Scientist: The starting design is a nanobody against a DUF2200 domain-containing protein from Intestinibaculum porci.

Target: MPSKIYSMSFAKIYPLLVQKVVRKGRLPEEADAVISLLTGYSSEEIHAACEANVDYSTFFANAPHYHEHADALKGRVCNVRVETIEEPLMKQIRQLDLLIDLLAKGKSLEAITSLFGE

Nanobody: QVQLVESGGGSVQAGGSLRLSCAASGNTSELINMGWFRQGPGKEREGVASILRAGGDTYYTDSVKGRFTISQDNAKNTIYLQMNSLKPEDTAMYFCAGSDSIFGVDLKEKDFQYWGRGTQVTVSS

Computed backbone of the complex, before any changes:
Amino acid sequence: MPSKIYSMSFAKIYPLLVQKVVRKGRLPEEADAVISLLTGYSSEEIHAACEANVDYSTFFANAPHYHEHADALKGRVCNVRVETIEEPLMKQIRQLDLLIDLLAKGKSLEAITSLFGE
Amino acid sequence: QVQLVESGGGSVQAGGSLRLSCAASGNTSELINMGWFRQGPGKEREGVASILRAGGDTYYTDSVKGRFTISQDNAKNTIYLQMNSLKPEDTAMYFCAGSDSIFGVDLKEKDFQYWGRGTQVTVSS
């Protein structure tokens, strides 16, 4: 069975990502910046995806410019190392979750940008 | 940290009903998903149901759909599992679980970080 996350509405997921960051004292705009860095969406396009009620699979499929060095991202969220994931969509979803988690744990946007192997 | 305490387990005849409760305390604002897992004798622990705390979306394993209902009272930081039409196969230790991620909707043990001690449910023929 494919993950239930693939068909979840981005309108339901986006507030959860923002909440994870905001509850740690960060700004919602910083969550947008991380999403933009990974996917190429502008903040306006992120919000448009919410308004259009696209599912999470469509959100990633329509990314204007998924970061060409996203495979440089390494790390563990829960008991899963992102770099070991073979299924492409789940890997993308977990890459975004990793970046949001790092932001929530206090990493600067500059430090997060550097993870892509500048 | 988050603490989870289950209650409501017991013994019941097949066809009967039970309602489990799980109270969360501590840093409960970190919980995105809460759910129920169960472990029968000699079996691996399996997911039963989960609820996304914002919005209240629910997810169930196929064997309990139509019989079990997960719900929440966020003012009390509590979730419930209403179990109807119980079968002997439902006999298990039931564990409350919590997750700080959206991946808890897939009911995979690896995506849950917080666990209660469990409450026994026994269904006799």
């Amino acid at each position: 069975m494919p993950s239930k996350i693939y068909s979840m509405s981005f309108a339901k997921i986006y507030p959860l990502l923002v909440q994870k960051v905001v509850r740690k004292g960060r700004l919602p705009e910083e969550a947008d910046a991380v999403i933009s860095l990974l996917t190429g969406y502008s903040s306006e396009e992120i919000h448009a995806a919410c308004e259009a009620n696209v599912d999470y699979s469509t959100f990633f499929a329509n990314a204007p410019h998924y970061h060409e060095h996203a495979d440089a991202l390494k790390g563990r969220v829960c008991n899963v190392r992102v770099e070991t994931i073979e299924e492409p969509l789940m890997k993308q979803i977990r890459q975004l979750d990793l970046l949001i988690d790092l932001l929530a744990k206090g990493k600067s946007l500059e430090a997060i940008t550097s993870l892509f192997g500048e | 940290q988050v603490q989870l305490v289950e209650s409501g387990g017991g013994s019941v005849q097949a066809g009967g009903s039970l309602r489990l409760s799980c109270a969360a305390s501590g840093n409960t604002s970190e919980l995105i998903n809460m759910g129920w897992f169960r472990q029968g004798p000699g079996k691996e622990r399996e997911g039963v149901a989960s609820i996304l705390r914002a919005g209240g979306d629910t997810y169930y394993t196929d064997s309990v759909k139509g019989r079990f209902t997960i719900s929440q009272d966020n003012a009390k930081n509590t979730i419930y599992l209403q179990m109807n039409s119980l079968k002997p196969e439902d006999t298990a230790m039931y564990f409350c679980a919590g997750s700080d991620s959206i991946f808890g909707v897939d009911l995979k043990e690896k995506d849950f970080q917080y666990w209660g001690r469990g409450t026994q449910v026994t269904v006799s023929s």

How does it sit?

Colleague: All structures and binding effects here are predicted, not measured. Numbering is sequential along each chain, with no antibody scheme. In CDR3, F103 rests against target I5, M90, I93, R94 and D97, D106 hydrogen-bonds to target S3 and K4, and D111 forms a salt bridge with target R94. CDR1 meets target L16, R23 and K24, while CDR2 reaches target K4 and K12.

Scientist: The first round is E30→D + D106→T. E30 contacts target R23 and pairs with K24, and D106 holds target S3 and the K4 backbone. What happens?

Colleague: Predicted affinity is much lower. D30 forms salt bridges with both target R23 and K24, but T106 only grazes S3. Losing the D106 hydrogen bonds is the likelier cause, though the mutations aren't separated.

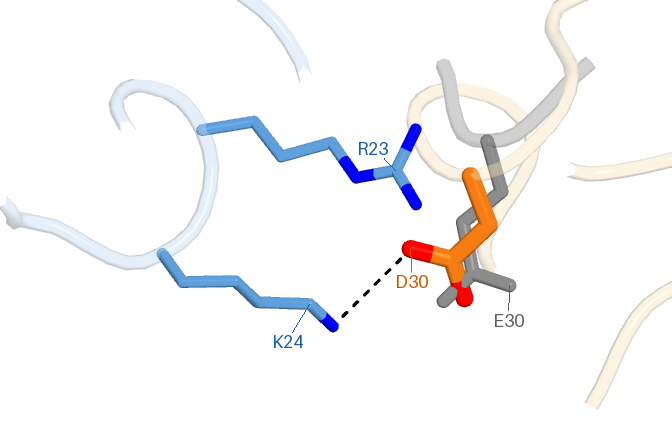
E30→D beside target R23 and K24, with the old side chain gray, the new one orange and the target blue. Here and below, any dashes link polar atoms that lie close in one sampled model; some don't hold up in repeat predictions, and the text doesn't count them.

Scientist: What about S29→G + D100→T + F103→L? The S29 backbone bonds to target R23, D100 skims target K20 and R23, and F103 covers the patch around target I93.

Colleague: Predicted affinity is higher, and this becomes the working design. G29 keeps its bond, T100 gains a backbone hydrogen bond to target K20, and L103 retains the patch except for D97, which now bonds to binder S101. Binder K110 also gains a backbone bond with target N79. The smaller leucine may let the loop settle, but no single mutation can take the credit.

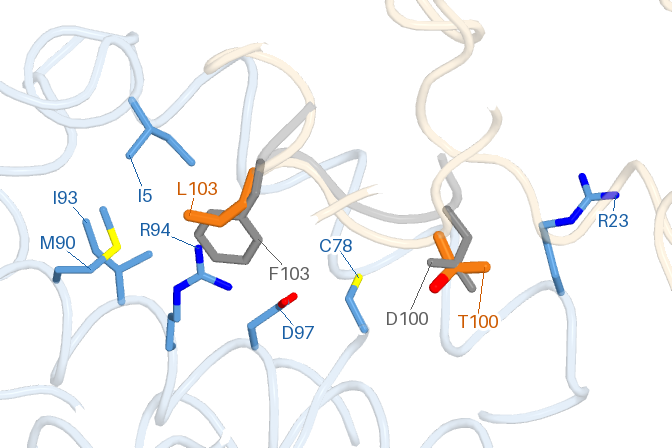
F103→L and D100→T with target I5, R23, M90, I93, R94 and D97.

Scientist: Next is A54→V + S101→Y + D106→W. A54 brushes target L16 and Q19, S101 bonds to target D97, and D106 to target S3 and K4.

Colleague: Predicted affinity is far lower, and the nanobody cannot be placed reliably. Two bulky aromatics may not fit where small polar side chains made hydrogen bonds.

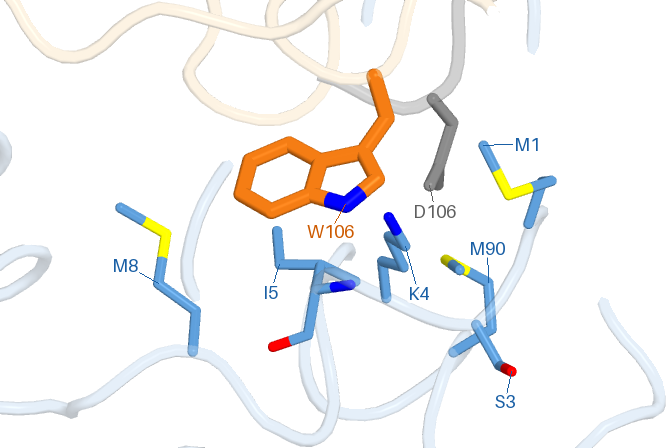
D106→W with target S3, K4, I5, M8 and M90.

Scientist: And K110→S + D111→M? K110 bonds to the target N79 backbone and lies against V80, near the positive R94 that binder D111 pairs with.

Colleague: That gives much lower predicted affinity. S110 makes little contact, M111 touches target R94 without a charge to match it, and binder S101 loses its bond. Any relief from removing lysine's repulsion seems outweighed by the lost polar contacts.

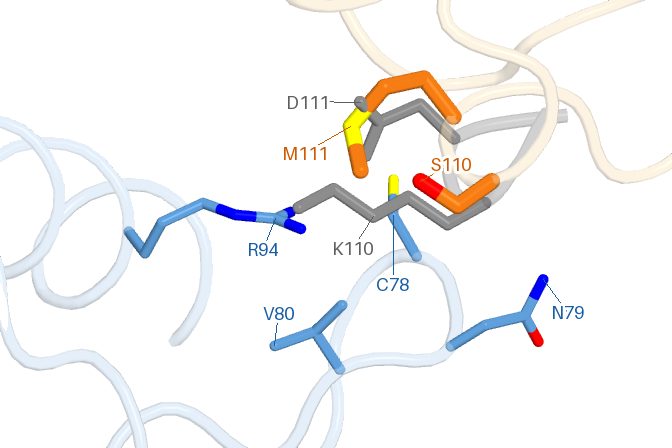
K110→S and D111→M with target C78, N79, V80 and R94.

Scientist: What does D111→I do alone, replacing the partner of target R94?

Colleague: Predicted affinity is lower. I111 leans on target C78, the salt bridge is gone, and so are the bonds to target D97 and N79. This suggests the aspartate also steadies the surrounding loop.

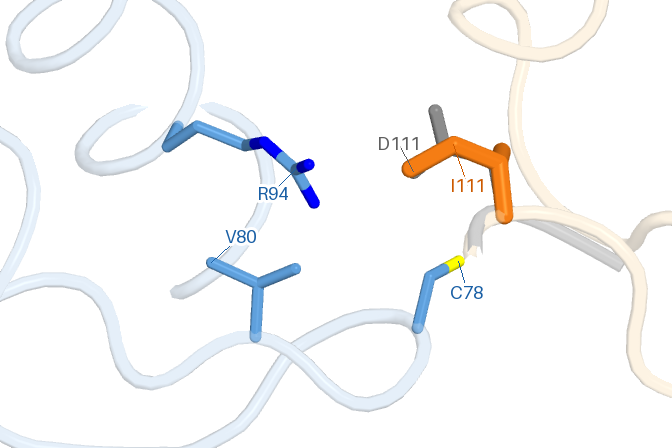
D111→I with target C78, V80 and R94.

Scientist: How about I102→V + D106→Y? I102 sits against target I5, and D106 still bonds to target S3 and K4.

Colleague: Predicted affinity is much lower, with no dependable pose to inspect. Each round replacing D106 has fared badly, which points to that aspartate, although it never changes alone.

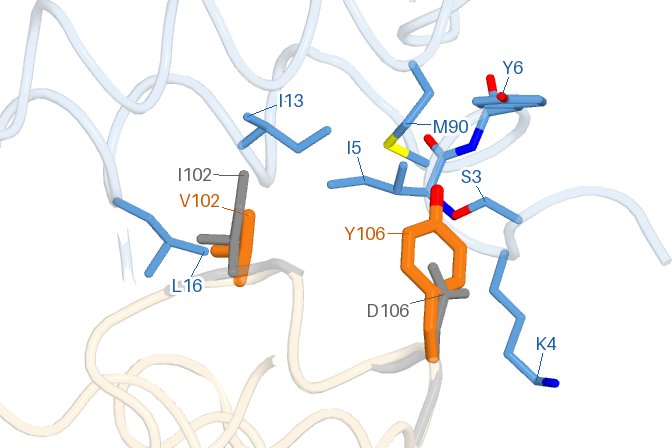
D106→Y and I102→V, overlaid on the earlier design's pose, with target S3, K4, I5 and L16.

Scientist: Then comes G55→Y, in CDR2, where the glycine has no consistent target contact.

Colleague: Here predicted affinity is higher, so Y55 joins the working design. It lies against target K12 and L16 and hydrogen-bonds to the K12 backbone, while binder D57 stops packing against that lysine. The ring probably helps by covering exposed helix surface that glycine cannot reach.

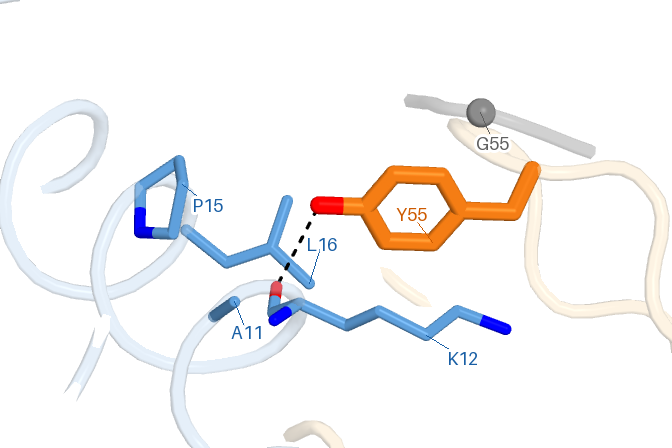
G55→Y with target A11, K12, P15 and L16.

Scientist: What of G29→N + I102→M + V105→D? G29 bonds to target R23, I102 now touches target I5, M8, I13 and L16, and V105 touches target M8.

Colleague: They leave predicted affinity far lower. N29 keeps the backbone bond, but M102 shifts to target I13, L16 and L17. D105 takes over the bond to target S3 from D106, and the bond to target N79 disappears. A longer side chain and a new charge may displace the loop from its hydrophobic footing.

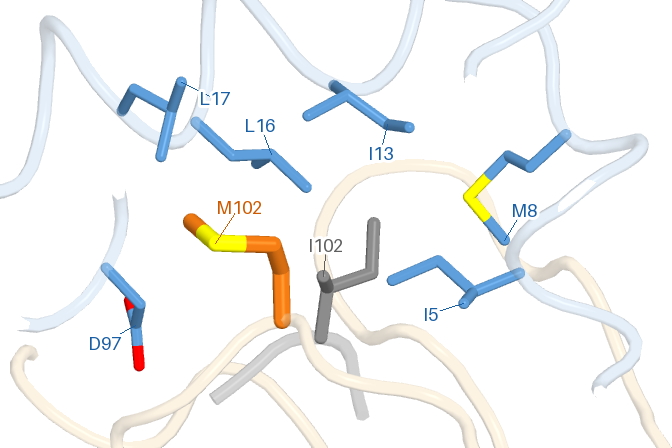
I102→M with target I5, M8, I13, L16 and L17.

Scientist: And I32→V + L103→P? I32 rests on target L16 and K20, and L103 on target I5, M90, I93 and R94.

Colleague: Predicted affinity is lower. V32 hardly reaches target K20, and P103 gives up target M90 and I93. Hydrogen bonds rearrange nearby, but apparently don't make up for the reduced hydrophobic contact.

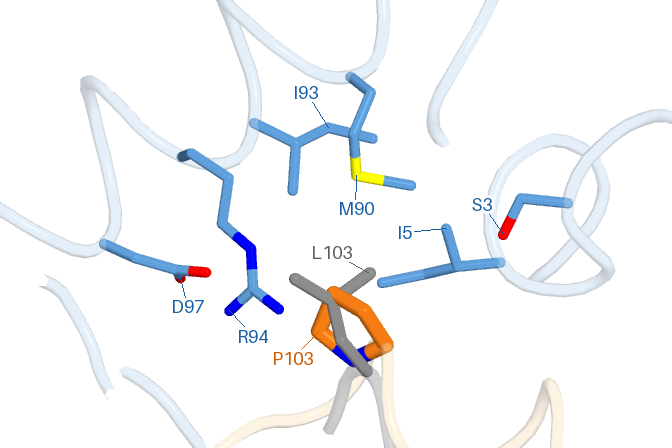
L103→P with target I5, M90, I93 and R94.

Scientist: G104→A changes a residue with no lasting target contact. What follows?

Colleague: Predicted affinity is about the same, and the working design keeps glycine. Alanine finds no steady partner either, so its methyl group seems merely tolerated.

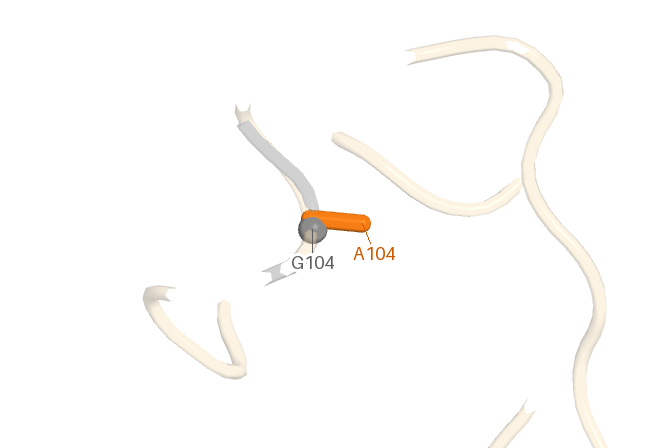
G104→A, with no target residue close enough to draw.

Scientist: Next, S101→K + F112→I + Q113→L. S101 bonds to target D97, F112 grazes target N79, and Q113 lies against target C78.

Colleague: Much lower predicted affinity results, and the pose is uncertain. Lysine could in principle pair with target D97, but may be too long for serine's place. The other mutations could also be responsible.

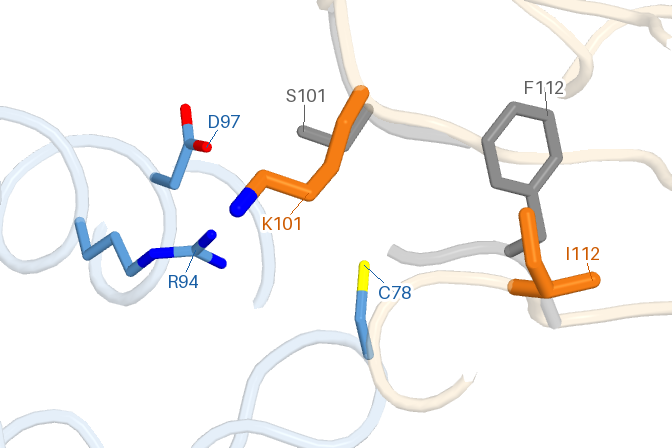
S101→K and F112→I, overlaid on the earlier design's pose, with target C78, R94 and D97.

Scientist: What about L52→I, where the leucine lightly touches target M8 and L16?

Colleague: Predicted affinity is essentially unchanged, so L52 stays. I52 just brushes target M8. Binder E30 loses its salt bridge with target K24, suggesting that pairing matters little.

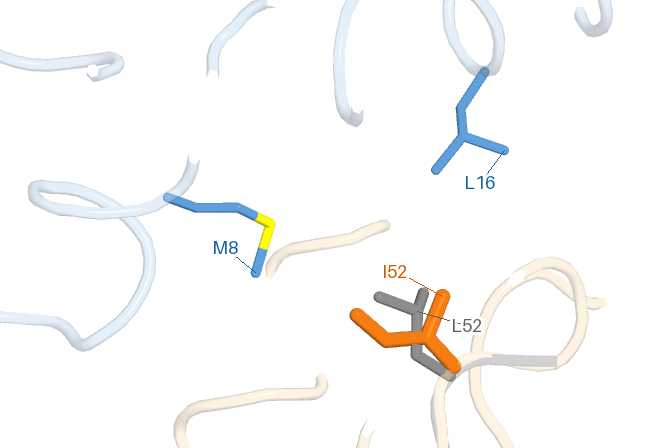
L52→I with target M8 and L16.

Scientist: And K110→G + Q113→A? K110 contacts target N79 and V80 near R94, while Q113 touches target C78.

Colleague: Predicted affinity is higher, and both enter the working design. G110 keeps the backbone bond with target N79, and A113 still meets C78. Removing a positive charge beside target R94 may help, this time with binder D111 intact, unlike in the K110→S round. Neither mutation is tested alone.

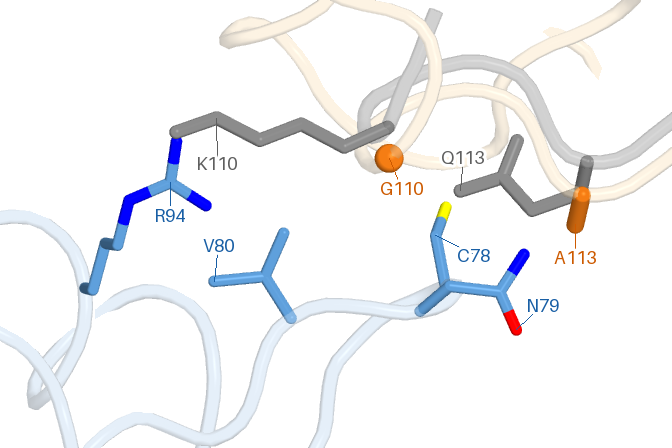
K110→G and Q113→A with target C78, N79, V80 and R94.

Scientist: How does G29→R + D111→W fare? G29 bonds to target R23, and D111 pairs with target R94.

Colleague: Its predicted affinity is far lower. R29 loses the backbone bond, perhaps repelled by target R23. W111 lies against target V80 and R94, but packing again appears a poor substitute for the salt bridge.

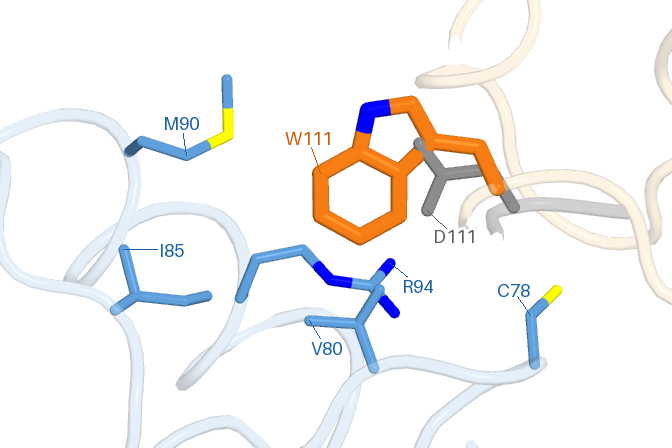
D111→W with target C78, V80, I85, M90 and R94.

Scientist: What about S101→T, at the hydrogen bond to target D97?

Colleague: There is little change in predicted affinity, and serine stays. Threonine's hydroxyl preserves the bond, and its added contact with target V77 brings no evident benefit.

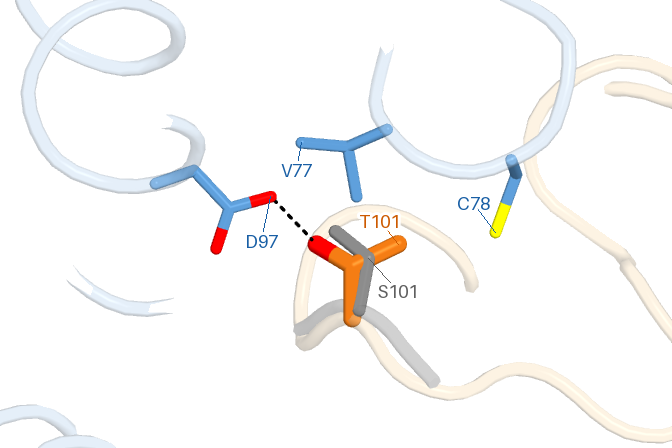
S101→T with target V77, C78 and D97.

Scientist: Then L103→Q + V105→W + G110→N. L103 covers target I5, M90, I93 and R94, V105 skims target K4, I5 and M8, and G110 bonds to target N79.

Colleague: Predicted affinity comes out lower. W105 packs against the residues valine skimmed, and N110 keeps its bond and adds packing, but Q103 loses target I5 and M90. A polar amide on that hydrophobic patch plausibly costs more than the additions return.

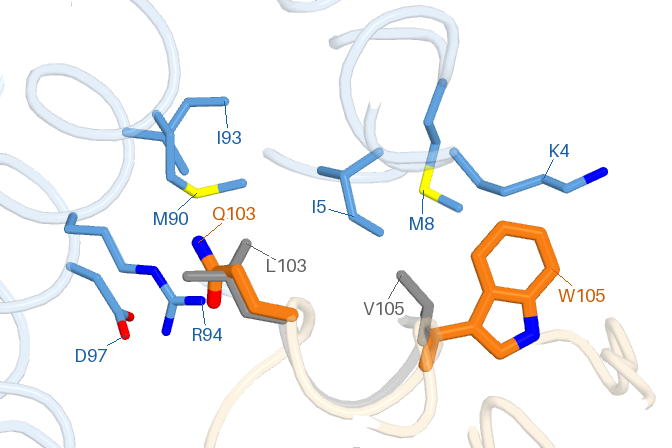
L103→Q and V105→W with target K4, I5, M8, M90, I93 and R94.

Scientist: And T100→G + D111→E? T100 has a backbone bond to target K20, and D111 its salt bridge with target R94.

Colleague: This pair has lower predicted affinity. G100 keeps its bond, but E111 scarcely meets target R94, and contacts with target N79, M90 and I93 vanish. Length may matter as well as charge at 111, or glycine may loosen the loop.

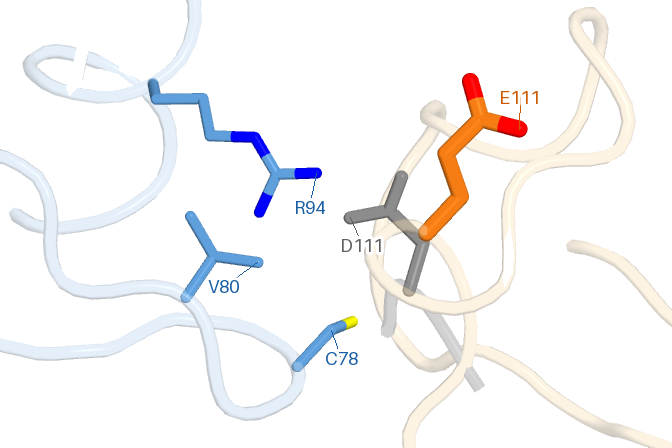
D111→E with target C78, V80 and R94.

Scientist: What about E30→V + A54→L + D57→P? E30 now only brushes target R23 and K24, A54 grazes target L16, and D57 pairs with target K12.

Colleague: Predicted affinity is lower. L54 gains packing against target P15, L16 and Q19, V30 stays peripheral, and P57 has no steady contact. The lost salt bridge or proline's backbone constraint may outweigh the gain.

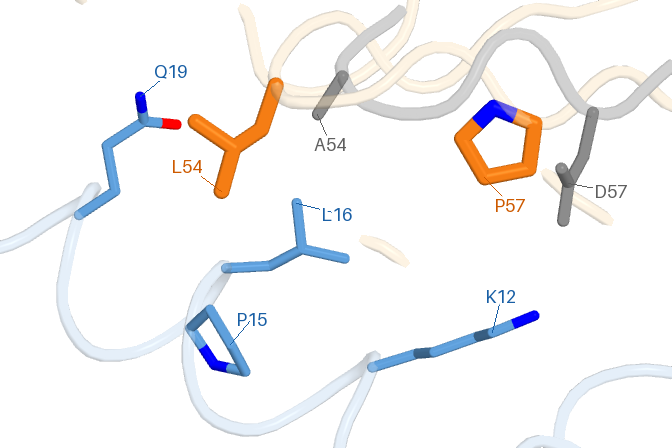
A54→L and D57→P with target K12, P15, L16 and Q19.

Scientist: Which design is best overall?

Colleague: The one carrying S29→G + G55→Y + D100→T + F103→L + K110→G + Q113→A. Its predicted affinity is much higher than the starting design's, and its interface is modelled with confidence.

Final design: QVQLVESGGGSVQAGGSLRLSCAASGNTGELINMGWFRQGPGKEREGVASILRAYGDTYYTDSVKGRFTISQDNAKNTIYLQMNSLKPEDTAMYFCAGSTSILGVDLKEGDFAYWGRGTQVTVSS

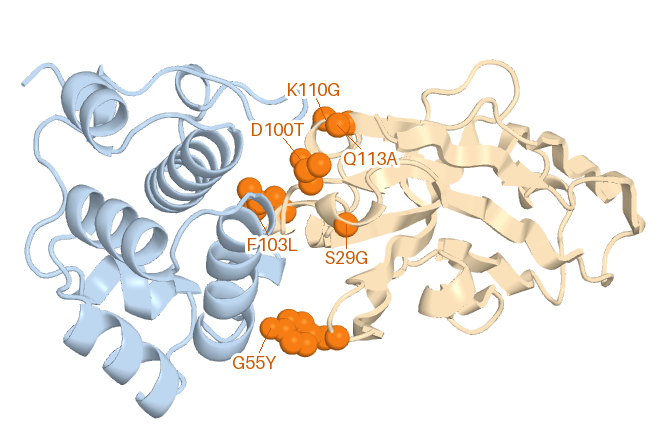
The final complex, with the target pale blue, the binder pale orange and side chains that differ from the start as orange spheres.

Scientist: So what does this target want from a binder?

Colleague: The predictions favor a CDR3 with medium-sized aliphatic side chains, I102 and L103, on target I5, M8, M90 and I93. Around them they favor short polar partners: serine or threonine at 101 for target D97, aspartate at 106 for target S3 and K4, and aspartate at 111 for target R94. Small, uncharged residues suit 110 and 113. In CDR2, they favor tyrosine at 55 over target K12 and L16, with D57 kept for its salt bridge.

They disfavor trading those polar partners for bulk, and putting proline or glutamine at 103. The evidence is most direct for Y55, D111 and the tolerance of threonine at 101, since the rest comes from combined mutations.